Substitutions in a minibinder against UPF0235 protein GOHSU_12_00540

The target was the UPF0235 protein GOHSU_12_00540, from Actinomycetes.

Target sequence: MAAAPQQIAVTVKPNSKKGPLVQTGPDGALTVYVREPATEGKANKAVGVLLAEHFGVPKSAVVLVGGATSRLKRFRIR

Starting binder, an 85-residue minibinder: MIRELIERLVRAMDRDNQAEIRATAKELYEILSGPDGGRLFREMYAIFSELTGGLFTPYQLFLLIFEDYVPDDQNPEAYYRLMAQ

A model of the two together, with the target as the first chain:
């Protein structure tokens, strides 16, 4: 179980057949692939679920705090 | 001036303004495509990290600037590693 930071920035790839996947890249950067589309917050919700699983926290602990329409999104983890 | 561009980028990100993010990223990309791009990127990241409290990695800044210029079927990590050397 990975340690849960208080806030994290991740790159999101919606509409991806690679999803559901959390991939660690250069510098420890996380890229999150989801099958859901970016529309109506579907991708954002799916990303939150995957991050909760990745960090071993309840889904309610993961809150989008920035980048709602951006590939680079910020989440708070409580 | 590099600092002014990075300040504009961070403001656009705080506002979730995609058009301004892309326009600023294009200006940064043009600078990095010129001579001394690796050193300039490190300077850009130092300022970016200062303004964002260290929340983002260098790779994430790279993606914000370069991802629209890497074809969808290519691996941006390879481009990043060459530049970050």
């Amino acid at each position: 179980m990975a340690a849960a930071p208080q806030q994290i920035a991740v790159t999101v790839k919606p509409n991806s057949k690679k999803g559901p996947l959390v991939q660690t890249g250069p510098d420890g950067a996380l890229t999150v692939y989801v099958r859901e589309p970016a529309t109506e917050g579907k991708a954002n919700k799916a990303v939150g679920v995957l991050l909760a699983e990745h960090f071993g926290v309840p889904k309610s602990a993961v809150v989008l705090v920035g980048g709602a329409t951006s590939r680079l999104k910020r989440f708070r983890i409580r | 001036m590099i600092r002014e561009l990075i300040e504009r980028l961070v403001r656009a990100m705080d506002r979730d303004n995609q058009a301004e993010i892309r326009a600023t990223a294009k200006e940064l990309y043009e600078i990095l495509s010129g001579p001394d791009g690796g050193r300039l990127f490190r300077e850009m990241y130092a300022i970016f990290s200062e303004l964002t409290g260290g929340l983002f990695t260098p790779y994430q800044l790279f993606l914000l600037i370069f991802e629209d210029y890497v074809p969808d079927d290519q691996n941006p990590e390879a481009y990043y590693r060459l530049m970050a050397q």

All structures and binding outcomes described here were predicted by computation, and none was measured.

1. Carrying Y59→V, the binder was predicted to attach less firmly than the starting design. In helix 4 of the binder, Y59 had rested against the target's P26 and A29, with a backbone hydrogen bond to target D27. The mutant could not be placed on the target reliably, so its contacts were unknown. Valine was probably too small to cover the surface that the ring had covered. The starting design remained the running best.

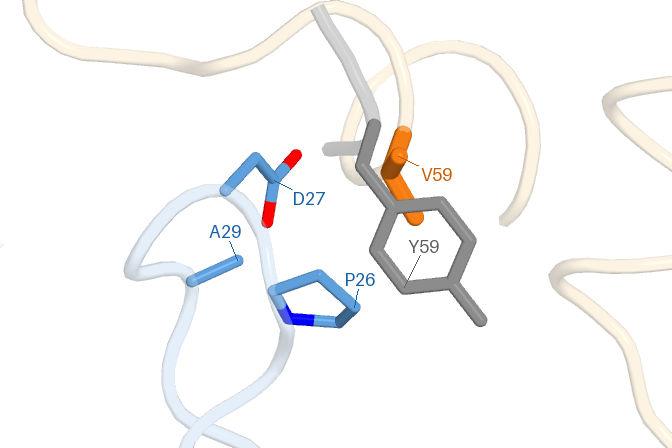
Y59→V beside target P26, D27 and A29, with the old side chain in gray, the new one in orange and the target's residues in blue. Here and below, any dashes link polar atoms that lie close in one sampled model; the description keeps to bonds found in a majority of the models.

2. The sequence containing D68→T was modelled to bind about as tightly as the running best. The binder's loop residue D68 had formed a salt bridge with target R71, whereas threonine found no lasting partner. An unfavorable approach between binder R22 and the same arginine also disappeared, which may have offset the loss. D68 was retained.

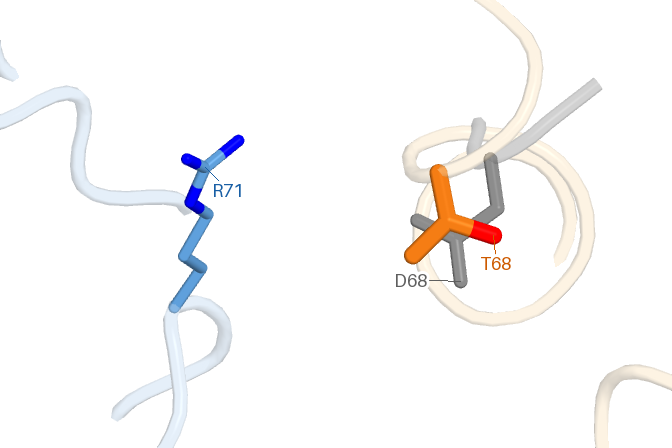
D68→T near target R71.

3. N75→Q came out far ahead of the running best in the prediction. N75, in binder helix 5, had made no consistent contact, but glutamine, one methylene longer, hydrogen-bonded to target K13. Binder D72 gained salt bridges with target K13 and K18, and binder Y59 settled against target D27. Binder E67 gave up its own bridge to K13, and the binder's D16 and L55 lost some contact. The extra reach seemed to help secure helix 5 against the target's lysines. This mutant became the running best.

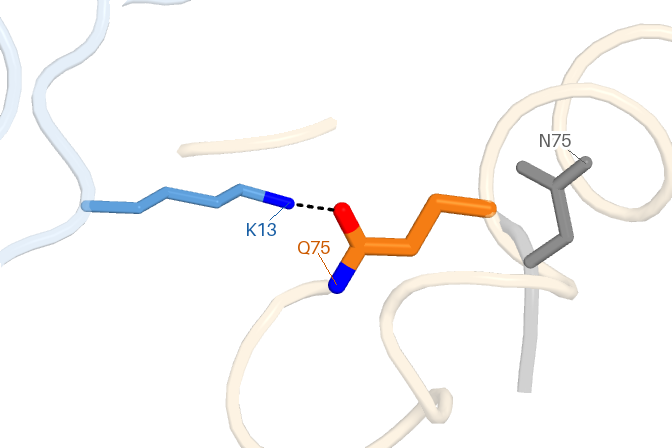
N75→Q near target K13.

4. Relative to the running best, Y79→F gave a roughly equivalent predicted binder. Y79, in binder helix 5, had lain against target P26 and D27 and hydrogen-bonded to D27. Phenylalanine lacks the hydroxyl and lost that bond, but its ring still touched both residues. The hydroxyl therefore appeared dispensable as long as the ring stayed in place. The substitution was not carried forward.

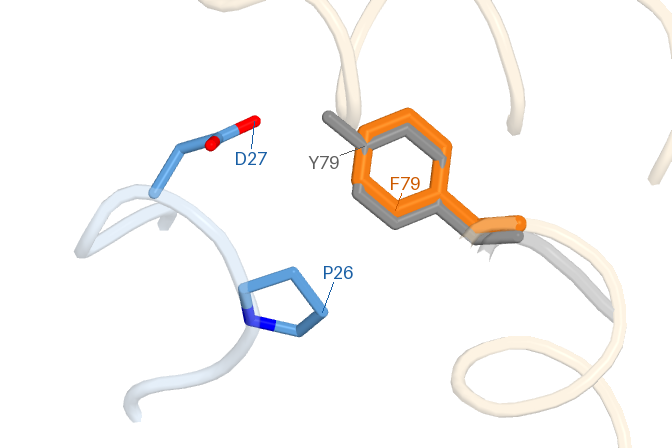
Y79→F beside target P26 and D27.

5. With P76→E, the binder was expected to attach with much the same firmness. Proline and glutamate at this helix 5 position both leaned on target P26, suggesting that the contact did not depend on proline's ring. The salt bridges from binder E67 to target R71 and from binder D72 to target K18 dropped out with no evident net cost. The running best kept P76.

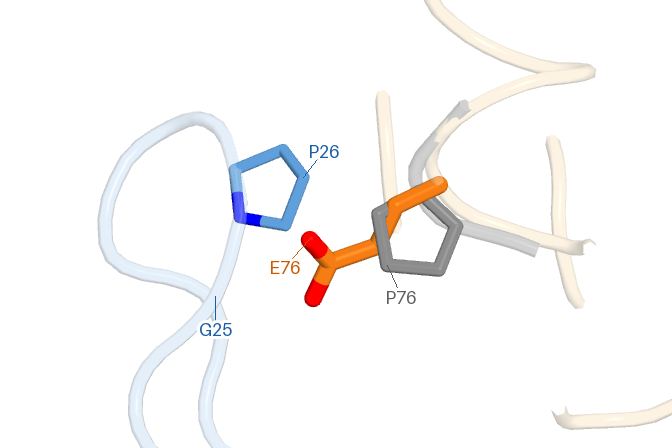
P76→E beside target G25 and P26.

6. The sequence containing L55→D bound with essentially unchanged tightness in the model. From a binder loop, L55 had nestled against Q7 and R74 on the target's strands. Aspartate replaced this packing with a salt bridge to R74. An arginine offers both a nonpolar stem and a charged tip, and the two ways of engaging it were apparently worth about the same. L55 stayed.

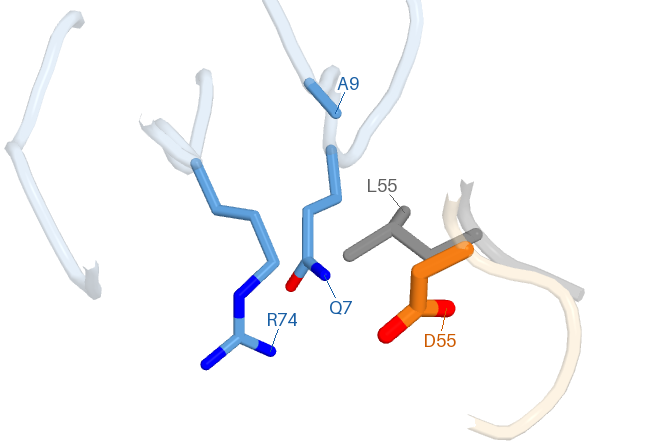
L55→D near target Q7, A9 and R74.

7. Q60→K was predicted to fall far behind the running best. Q60, in binder helix 4, had hydrogen-bonded to the backbone of target A9 while fitting against the target's A9, A29 and L72. No trustworthy binding arrangement emerged for the lysine mutant. A neutral amide can satisfy a strand's backbone in nonpolar surroundings, whereas lysine would probably have brought in a charge that was costly to bury. The substitution was dropped.

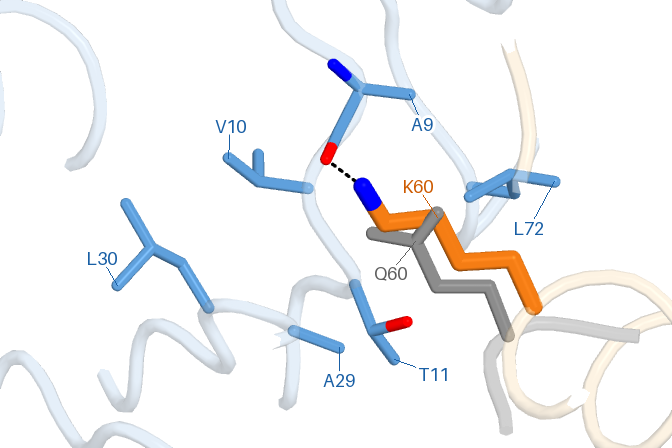
Q60→K among target A9, V10, T11, A29, L30 and L72.

8. Relative to the running best, Y79→E made a much poorer predicted binder. The tyrosine's packing on target P26 and D27 and its hydrogen bond vanished, and the new carboxylate sat close to the negative charge of D27. Binder Y59 also lost its packing on D27, and binder Y80 came away from P26. Since phenylalanine had been tolerated, the likely causes were the missing ring and the added repulsion. Y79 was kept.

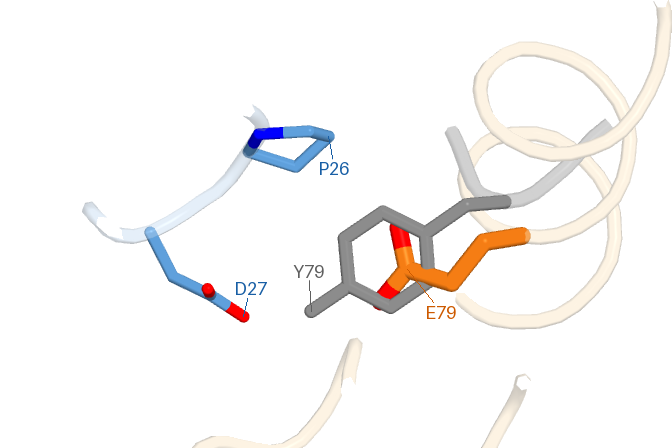
Y79→E beside target P26 and D27.

9. Carrying Y79→I, the binder was predicted to hold the target less firmly. Isoleucine made no sustained contact where tyrosine had covered target P26 and D27. The binder's P58, Y59 and Y80 also lost packing on this patch, although binder T57 gained a hydrogen bond to D27. Hydrophobicity alone seemed insufficient, and the position apparently needed the reach and flat face of an aromatic ring. The milder loss than with glutamate was consistent with the absence of charge repulsion. Tyrosine again stayed.

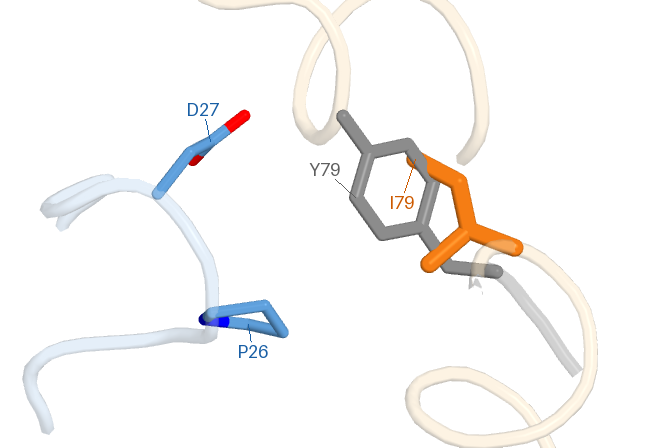
Y79→I beside target P26 and D27.

10. The sequence containing Y59→L bound far more loosely in the prediction. Leucine preserved the backbone hydrogen bond to target D27 and still touched that residue, but it no longer covered target P26 or A29. Elsewhere, binder P58 left D27 and binder D16 loosened its hold on target T69, and new hydrogen bonds from binder T57 and D16 did not compensate. Together with the valine result, this suggested that an aliphatic side chain could not replace the broad ring. Y59 was retained.

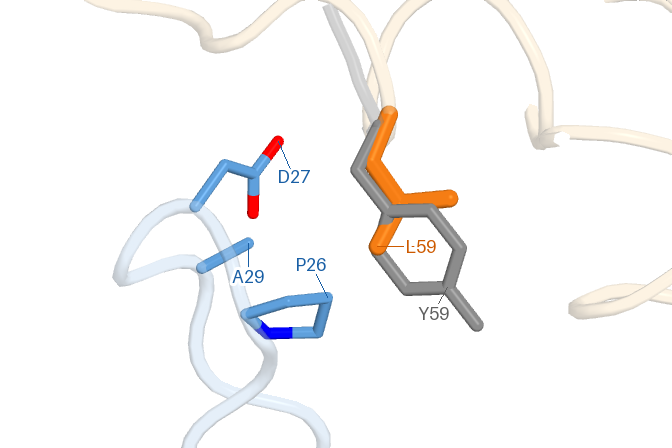
Y59→L beside target P26, D27 and A29.

11. Q18→E placed ahead of the running best in predicted binding. Q18, in binder helix 2, had only grazed the target's loop residues T69 and S70. Glutamate, similar in size but negatively charged, formed a salt bridge with R71 in the same target loop. Binder D16 also regained a hydrogen bond to the backbone of target A68, but that bond had returned in neutral and weaker mutants too, so the new charge pair was the likelier cause. This mutant, carrying both Q75 and E18, became the running best.

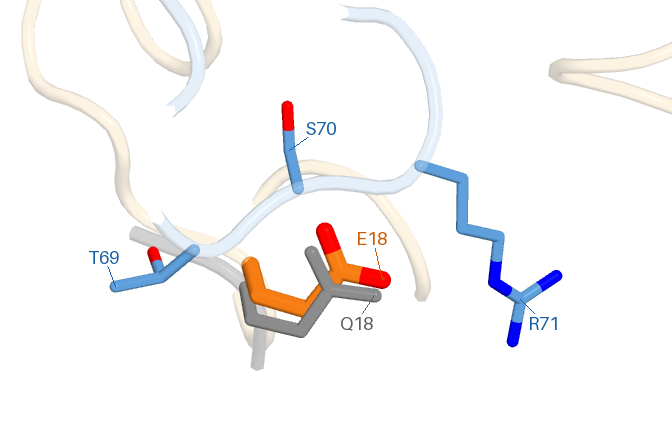
Q18→E near target T69, S70 and R71.

12. Relative to the new running best, T24→V yielded a comparable predicted binder. Neither threonine nor valine at this position in binder helix 2 engaged the target consistently. Exchanging a hydroxyl for a methyl group away from the interface presumably left binding little reason to change. The substitution was not adopted.

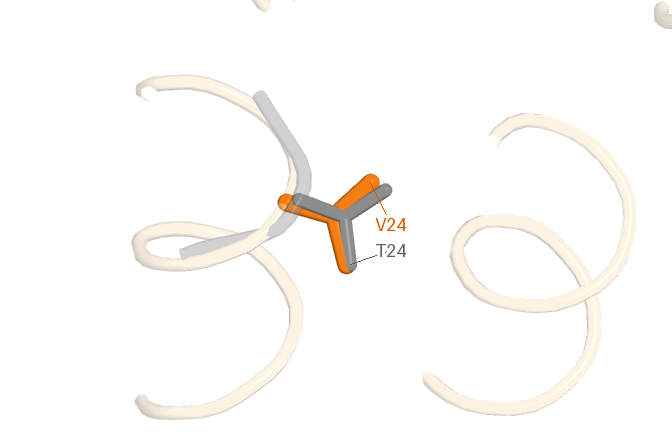
T24→V, with no target residue close enough to be drawn.

13. With Y80→E, the binder was expected to attach about as firmly as before. Y80, in binder helix 5, had rested on target P26, which glutamate only brushed. The same exchange had been very costly one residue earlier, at position 79, where the acid came close to target D27. No such approach appeared here, and the contact made by Y80 seemed to be peripheral. The running best was unchanged.

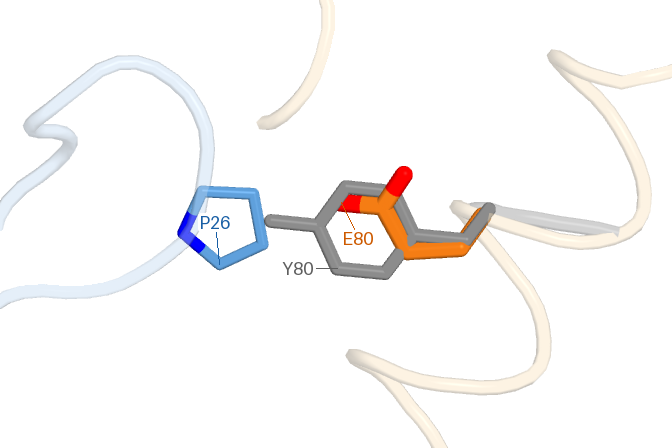
Y80→E near target P26.

14. The sequence containing L64→D was modelled to bind much more loosely. L64, in binder helix 4, had packed against target L72. Aspartate instead formed a salt bridge with target K13, and the binder shifted on the target. In the new position, binder M13 met target R71 and L72 and binder D14 hydrogen-bonded to target S70, while binder D16 lost contacts along the target's G67 to T69. The new interactions apparently could not repay the loss of the nonpolar contact and the original fit. L64 was kept.

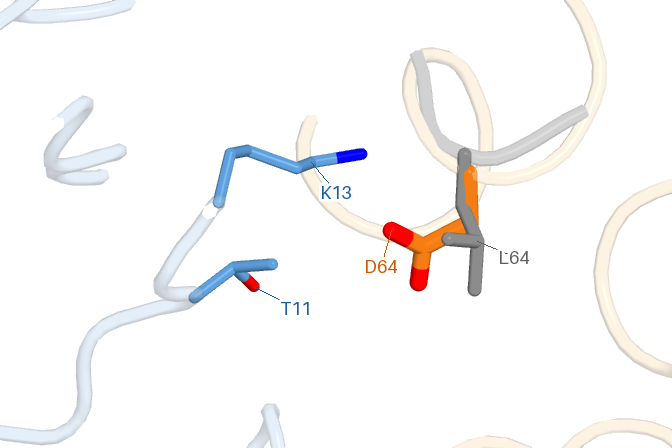
L64→D near target T11 and K13, with the old binder laid onto the new pose.

15. Q75→V landed far behind the running best in the prediction. Valine, short and nonpolar, could not reproduce glutamine's hydrogen bond to target K13 and had no stable contact of its own. Binder D72 also lost its hydrogen bond and packing with target Y33, and binder P76 lifted off target P26. As the shorter asparagine had also failed to engage K13, the position seemed to need both length and a polar tip. Q75 stayed.

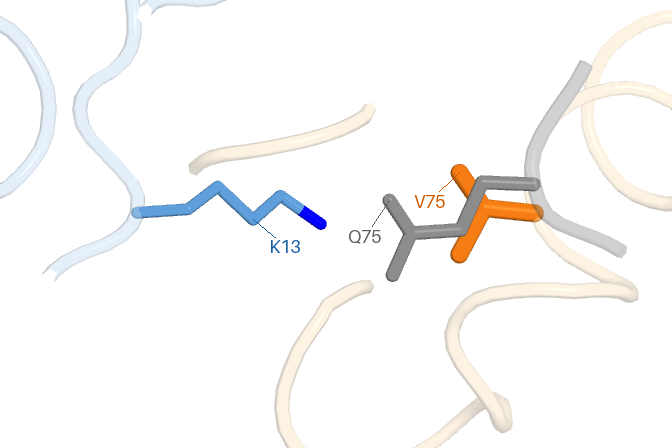
Q75→V near target K13.

16. Relative to the running best, L63→F made a poorer predicted binder. L63, in binder helix 4, had touched target T11, and phenylalanine extended the contact to target K13 and R71. However, binder D16 lost packing and hydrogen bonds with target T69, picking up a bond to the backbone of target G67 instead. The bulkier ring may have disturbed the seating of that target loop, so that more local contact gave a worse overall fit. Leucine was retained.

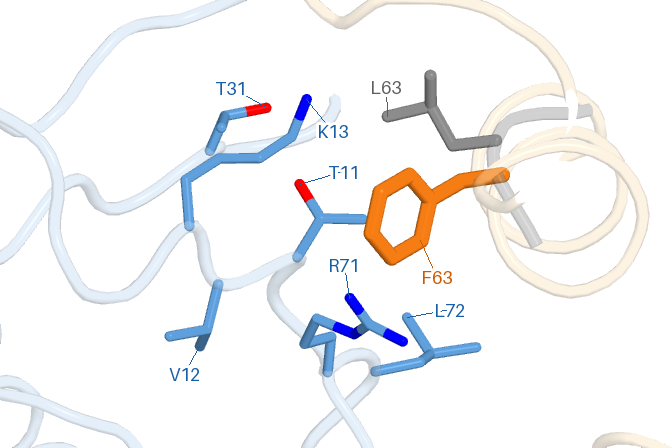
L63→F among target T11, V12, K13, T31, R71 and L72.

17. Carrying L64→R, the binder was predicted to attach far less firmly. Arginine hydrogen-bonded to target S70 but gave up leucine's packing against target L72. Charges of both signs had now fared badly here, which pointed to the lost nonpolar contact as the shared cause. The substitution was dropped.

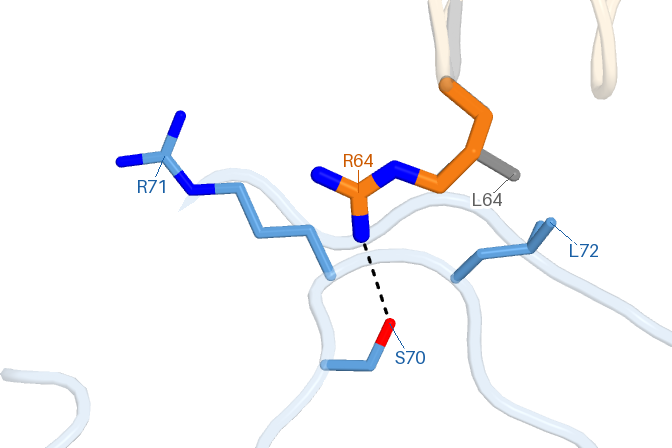
L64→R near target S70, R71 and L72.

The best design overall was mutant 11, which combined N75→Q with Q18→E. Its modelled interface was confident, and it was predicted to bind far better than the starting design.

Final binder: MIRELIERLVRAMDRDNEAEIRATAKELYEILSGPDGGRLFREMYAIFSELTGGLFTPYQLFLLIFEDYVPDDQQPEAYYRLMAQ

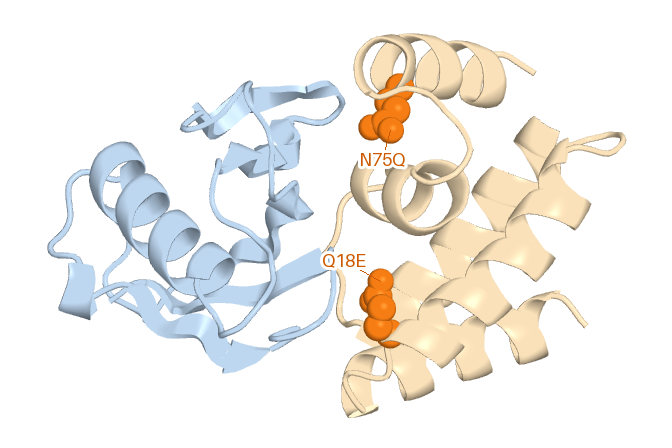
The whole final complex, with the target in pale blue, the binder in pale orange and the side chains that differ from the start as orange spheres.

For this target, the predictions favored aromatic rings at binder positions 59 and 79, lying against the target's P26 and D27, with either tyrosine or phenylalanine serving at 79. On the target's strands, they favored a neutral glutamine at binder position 60 to meet the backbone of A9, and leucines at 63 and 64 against the target's T11 and L72. The predicted gains came from giving the target's basic residues polar partners that could reach them: glutamine at binder position 75 for K13, supported by binder D72, and glutamate at position 18 for R71. Binder positions 24, 55, 68, 76 and 80 each tolerated the one substitution tried.

The predictions argued against aliphatic replacements for the rings at 59 and 79, an acid at 79 beside target D27, lysine at 60, either charge at 64, extra bulk at 63 and a short side chain at 75. They favored adding polar contacts where the binder had barely engaged the target, while preserving the central packing and the hold of binder D16 on the target loop around T69.